# A nanobody against a bacterial DUF192 domain

A glutamate stands out at the binding site of this bacterial DUF192 domain-containing protein, the only charged residue among the phenylalanines and leucine that its strands contribute. A short helical stretch and several glycine-containing loops complete the site. All structures and outcomes here are computed, and none has been confirmed by experiment.

Target sequence: MTLETSWLSWGEAKLSIEVAFSLEDKLQGLSGRPFLPEDQGLLFLFDPPERAGVGMQGVGFPLSVAFLSDAFKILAFHDLMPDDPEVLVAPQPIRAFLEVNQGWFERKGLQVGDHLAFTEQARWIRPPRRMGFV

Starting nanobody (VHH): QVQLVESGGGLVQAGGSLRLSCAASGSYFSVMTPGWYRQAPGKQRELVAAIDSGGSTTYADSVKGRFTLSRDNAKNTVYLQMNSLKPEDTAVYYCNVRKRVAYWGQGTQVTVSS

Predicted complex (target, then binder):
Amino acid sequence: MTLETSWLSWGEAKLSIEVAFSLEDKLQGLSGRPFLPEDQGLLFLFDPPERAGVGMQGVGFPLSVAFLSDAFKILAFHDLMPDDPEVLVAPQPIRAFLEVNQGWFERKGLQVGDHLAFTEQARWIRPPRRMGFV
Amino acid sequence: QVQLVESGGGLVQAGGSLRLSCAASGSYFSVMTPGWYRQAPGKQRELVAAIDSGGSTTYADSVKGRFTLSRDNAKNTVYLQMNSLKPEDTAVYYCNVRKRVAYWGQGTQVTVSS
């Protein structure tokens, strides 16, 4: 099954991403893939933000992970090796976490506190809860 | 996307027992790895026990022989039986379920008095 694609951007730069929005897609992640192309990522998207984490079950190549706030600010980076038994904990409720090839954030000069722009699709946005509106 | 409800914590004397329970929402529990972590004040959160979808268990060395982890997939629930409790077991215990994404409970306090 093919994940839907989108973009993250910062300044003039872009990253092509696949988006894991459903629980089924998040449970699969990059498991079973032999590699990830250098300038591609997988975004795990939470709407509303959740205090989630990440583990490496079934991923055979090194990853870097960024936790992203509701405003898509980079909160933290983590490097993970294949078969790492640890489960990372997000430092706060997160809108997303982004997986890329290990070292990619450093090669692109991204830092904690940088903001990314996400090209959203409507089906990934939970409607505001309302009372008395049409 | 997975909500976890913990129960069973409390105050107990050293040598006593407690049973923690954690119920998960949704239909994917059986393919995930549920478990328990704990965090004492001023310490890092540490793995206590986890049980994978095949039933294989992992325990921290400090709890082996005293704690038993089990799962009931029909009830979407993981259980931690804690026997022979020590003051050093005092912590907030967090339920966790994971695969590529991980979800955490709010935590339940376990206090072991001497």

Residues are numbered sequentially along each chain, not by an antibody scheme. The nanobody's CDR3 reaches the glutamate, target E99, through R100, while CDR1 lies against target L23, E24 and L27. Mutations always refer to the binder, and each candidate is compared with the parent sequence, the best design up to that point.

## 1. R100K

With R100K, computed binding goes down sharply. In the parent, this CDR3 arginine forms a salt bridge with target E99, hydrogen-bonds to the backbone of G55 and rests against L27 and V59. Lysine keeps the charge but yields no reliable complex, suggesting that hydrogen-bond geometry matters more than charge alone.

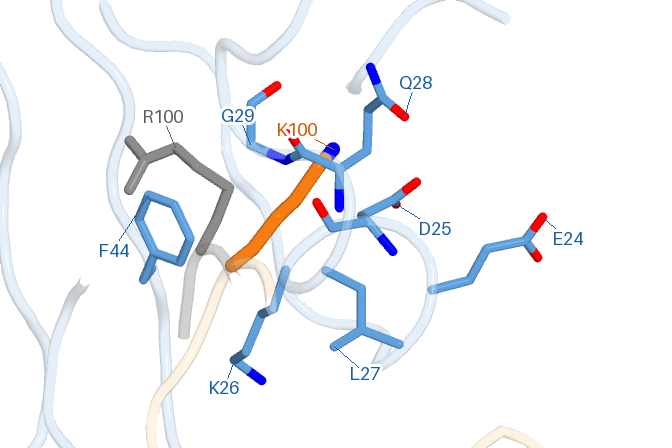
R100K laid onto the earlier design's pose near target K26, L27 and F44, with the old side chain gray, the new one orange and target residues blue, as in all close-ups. The close-ups each come from a single predicted structure, whose polar contacts are dashed; a bond that most other predictions lack is treated as absent in the text.

## 2. A102L

A102L is predicted to be very harmful. The CDR3 alanine lies against target G53, and their backbones hydrogen-bond. The leucine variant cannot be placed with confidence, perhaps because a bulky side chain prevents so close an approach.

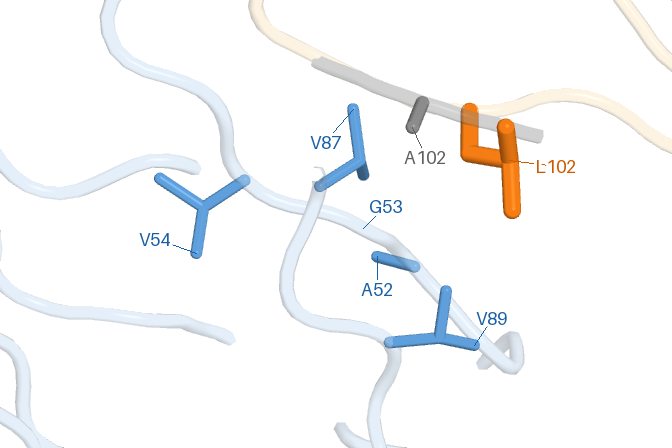
A102L beside target G53, V54 and V87.

## 3. Y103H

The Y103H candidate comes out far behind in the prediction. The tyrosine, in CDR3, covers target L23. Histidine is smaller and more polar, and may suit a leucine surface less well, although no dependable pose is available to show this.

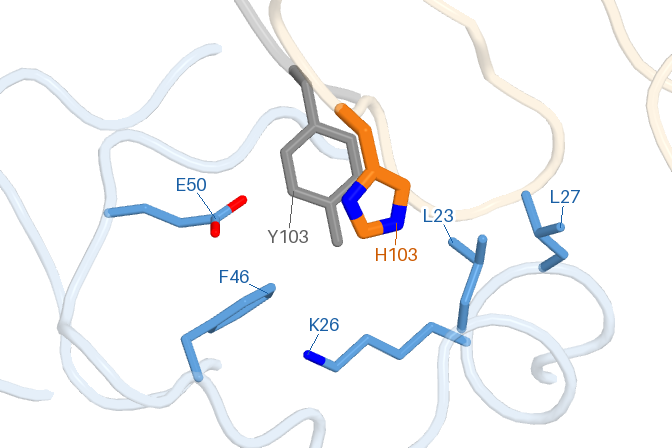
Y103H near target L23, F46 and E50.

## 4. R100Q

R100Q is expected to help. Glutamine trades the salt bridge for a hydrogen bond to target E99, keeps the bonds to G55 and adds one to the backbone of L30. It leaves L27 and nestles among Q28, G29, F44 and V59. A neutral amide, able to both donate and accept hydrogen bonds, plausibly suits this partly hydrophobic niche better than a long cation.

Elsewhere, binder T33 gains a hydrogen bond to target Q57, Y37 gains one to the backbone of target P85, and W104 reaches target V87. The mutation enters the parent sequence.

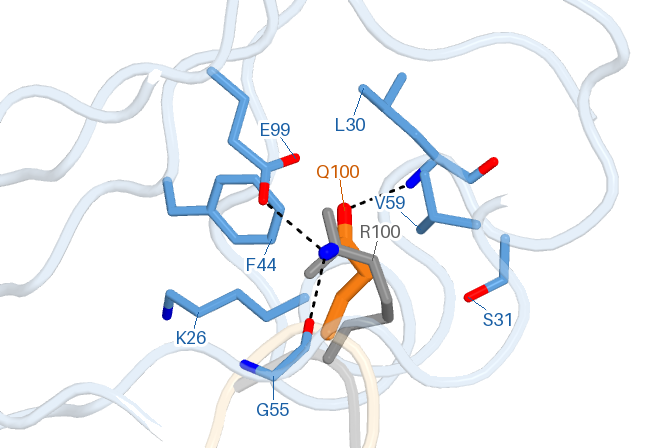
R100Q among target L30, F44, G55 and E99.

## 5. R98L

Computed binding falls steeply with R98L. The parent's CDR3 arginine leans on target V87, a contact that leucine might seem able to supply, yet the candidate has no trustworthy pose. That contact alone does not explain the loss.

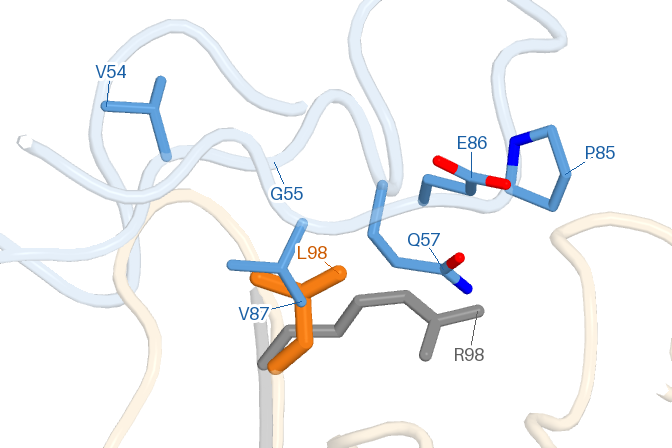
R98L near target Q57, E86 and V87.

## 6. Y28H/N96I/Q100L

Y28H/N96I/Q100L is expected to hurt badly. In the parent, Y28 of CDR1 spans target L23, E24 and L27, while N96 of CDR3 only grazes V87. Leucine at binder position 100 cannot make glutamine's side-chain hydrogen bonds, a likely cost, but the complex is uncertain and the mutations cannot be judged separately.

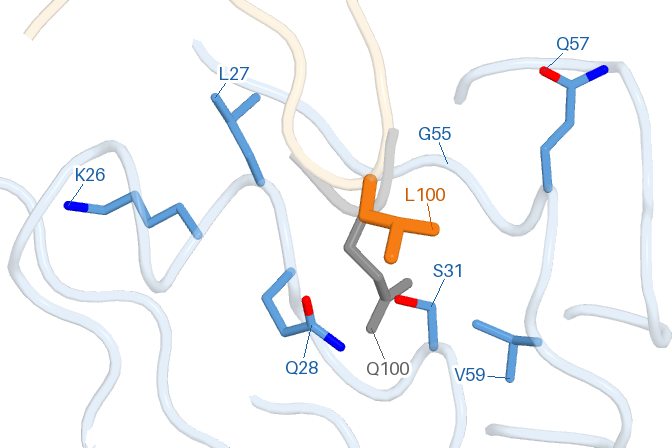
Q100L near target Q28, G55 and V59.

## 7. Y28H/V31Y/Y103L

The prediction puts Y28H/V31Y/Y103L far behind. It replaces both tyrosines that touch target L23 and enlarges V31, a CDR1 residue that just brushes target Q57. No convincing pose emerges, and lost packing or new crowding could each be responsible.

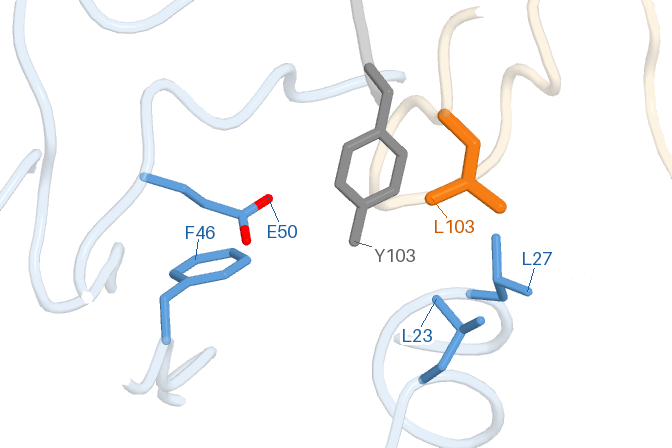
Y103L near target L23, L27 and F46.

## 8. Y28F/R98K/A102R

Y28F/R98K/A102R sends computed binding far down. The first two changes conserve the ring that meets the target helix and the charge of the residue beside target V87. The third puts a long side chain where alanine fits against target G53. Crowding there would echo A102L, but this remains an inference without a reliable structure.

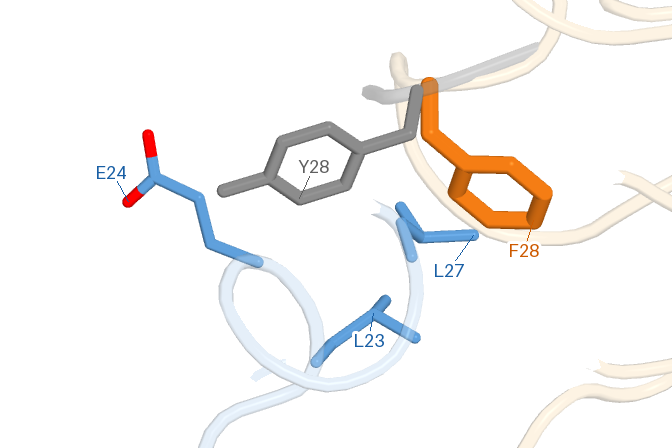
Y28F laid onto the earlier design's pose beside target L23, E24 and L27.

## 9. A102S

A102S comes out behind in the prediction. Serine preserves both the backbone hydrogen bond and the close contact with target G53, so the contacts do not account for the decline. The parent keeps its alanine.

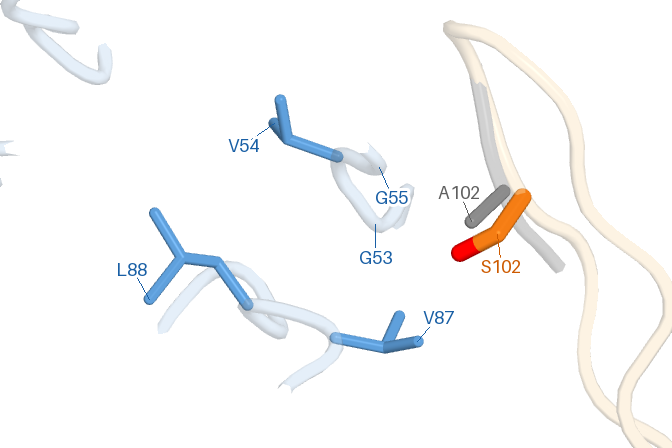
A102S beside target G53, V54 and G55.

## 10. Y28N/V31I/K99N

With Y28N/V31I/K99N, computed binding goes up substantially. In CDR1, N28 retains only the contact with target E24, while I31 now lies against E24 and L27, covering some of the surface the tyrosine vacates. In CDR3, K99 simply rests on target L27; N99 keeps that contact and adds a hydrogen bond to the L27 backbone and a main-chain bond with G55.

Binder R98 also gains a backbone hydrogen bond with target Q57, and A102 reaches V87. Binder T33 exchanges its hydrogen bond to Q57 for packing, and W104 leaves target V89. Closer backbone pairing may underlie the gain, but no single mutation can be credited. All three are carried forward.

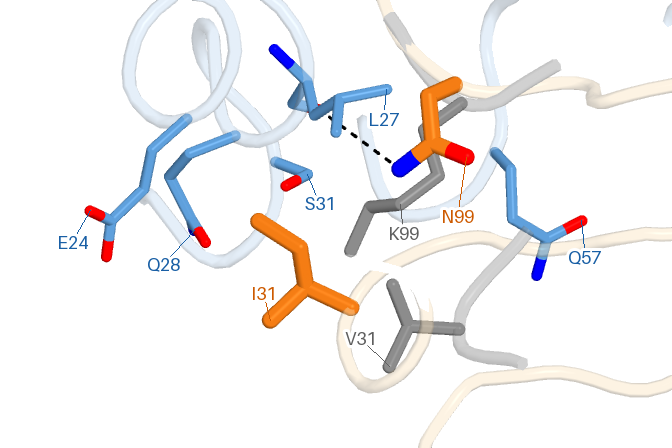
K99N and V31I near target E24, L27 and Q57.

## 11. R98Q/Q100R/A102S

R98Q/Q100R/A102S is predicted to be strongly harmful. It alters the binder residues that pair with target Q57, G55 and G53, and the pose becomes unreliable. Restoring arginine at position 100 reverses an earlier gain and may contribute, though its share is unknown.

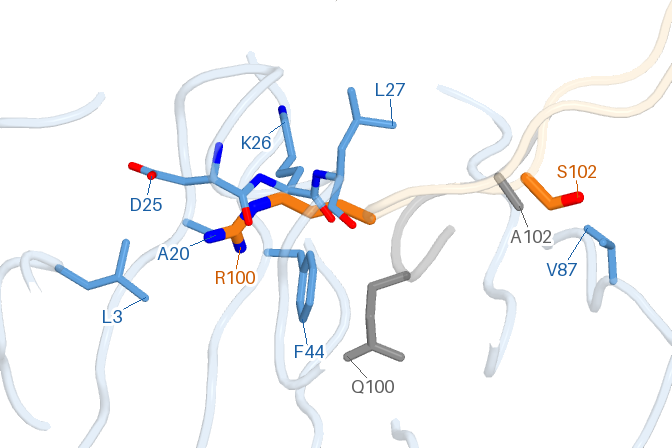
Q100R and A102S laid onto the earlier design's pose, with target K26, L27, F44 and V87.

## 12. Q100L/A102F/Y103N

Q100L/A102F/Y103N finishes far behind in the prediction, with no well-defined complex. It removes the amide that bonds to target E99 and puts a ring where alanine fits against G53, V54 and V87. Either could be costly. Binder Y103 only skims target L23 and E50 in this parent, so its contacts offer little explanation.

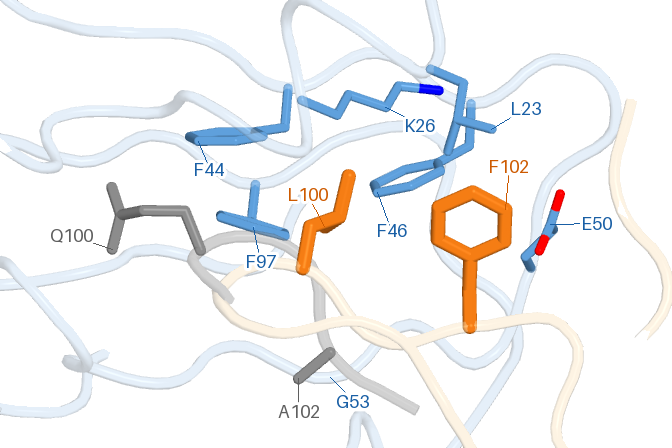
Q100L and A102F with target F44, F46 and G53.

## 13. N28M/Q100M/Y103G

A large drop in computed binding follows N28M/Q100M/Y103G. Methionine replaces both the asparagine beside target E24 and the glutamine bonded to E99, while glycine may loosen CDR3. The model finds no secure placement. Loss of the polar tip at position 100 is again a plausible cause, though it is not isolated.

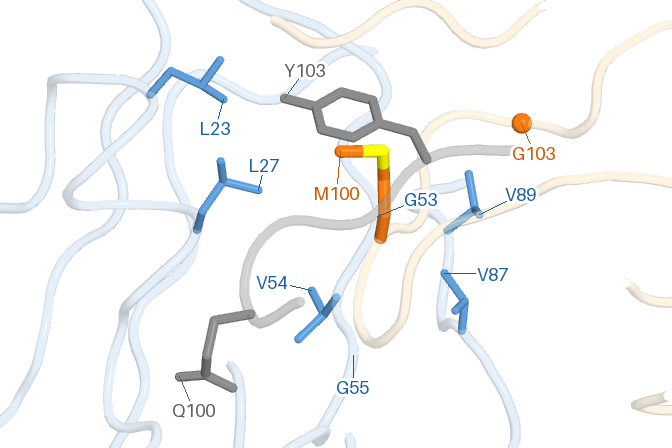
Q100M and Y103G laid onto the earlier design's pose, with target L23, L27, G53 and G55.

## 14. S27V/R98N/N99L

S27V/R98N/N99L is expected to hurt. The nanobody adopts a different pose, in which N98 hydrogen-bonds to the backbone of target R51 in place of Q57. Binder L99 meets target L23, K26 and L27 but lacks asparagine's bonds to L27 and G55. In CDR1, S27's faint touch on target L23 gives way to a valine with no stable contact. The added hydrophobic packing apparently does not repay the lost hydrogen bonds.

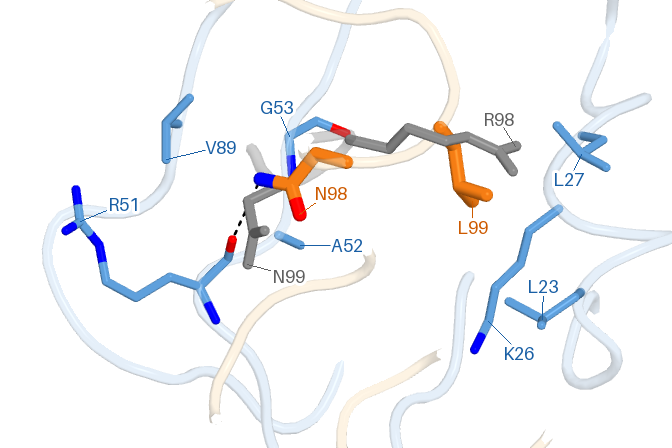
R98N and N99L with target L23, L27 and R51, the old binder laid onto the new pose.

## 15. A102S

On the current parent, A102S is predicted to be helpful. Serine keeps the backbone bond to target G53 and the contacts with G53 and V54, but loses V87. Meanwhile binder N28 reaches target L27, and framework L47 meets target P85. The same mutation comes out behind in candidate 9, so its value seems to depend on the surrounding sequence, perhaps through a small shift in seating. It is retained.

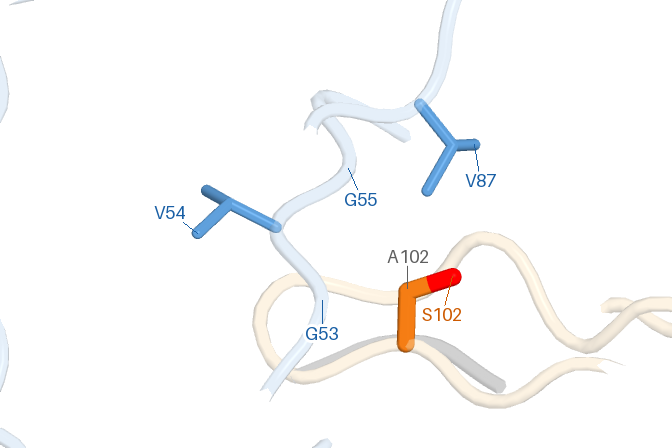
A102S beside target G53, V54 and V87.

## What the predictions favor

Candidate 15 is the best design overall. It carries Y28N/V31I/K99N/R100Q/A102S, has a confidently modelled interface and comes out far ahead of the start in the prediction.

Final sequence: QVQLVESGGGLVQAGGSLRLSCAASGSNFSIMTPGWYRQAPGKQRELVAAIDSGGSTTYADSVKGRFTLSRDNAKNTVYLQMNSLKPEDTAVYYCNVRNQVSYWGQGTQVTVSS

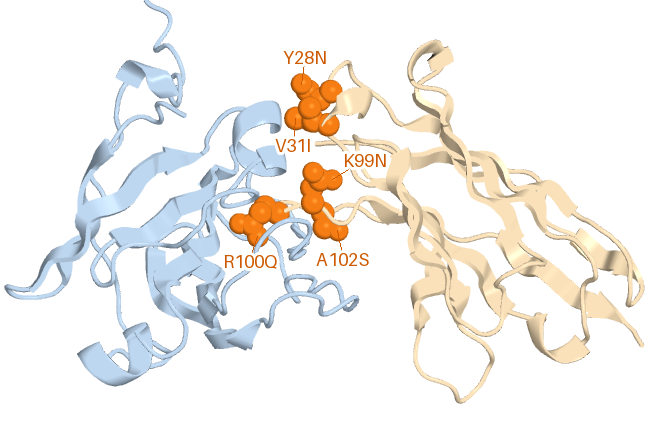
The final complex, with the target pale blue, the binder pale orange and side chains that differ from the start shown as orange spheres.

The predictions favor a CDR3 whose residues 98 to 102 pair with the target backbone at Q57, G55, K26 and G53. Binder position 100 does best with glutamine, which reaches target E99 and L30, and position 102 with a small side chain, alanine or serine according to context. N99, N28 and I31 are favored as a set around the target helix, where binder M32 and V101 add hydrophobic cover for L27.

R98 and Y103 are best kept, since every candidate replacing either falls behind. The predictions also argue against bulk at position 102, and against lysine or a nonpolar side chain at position 100.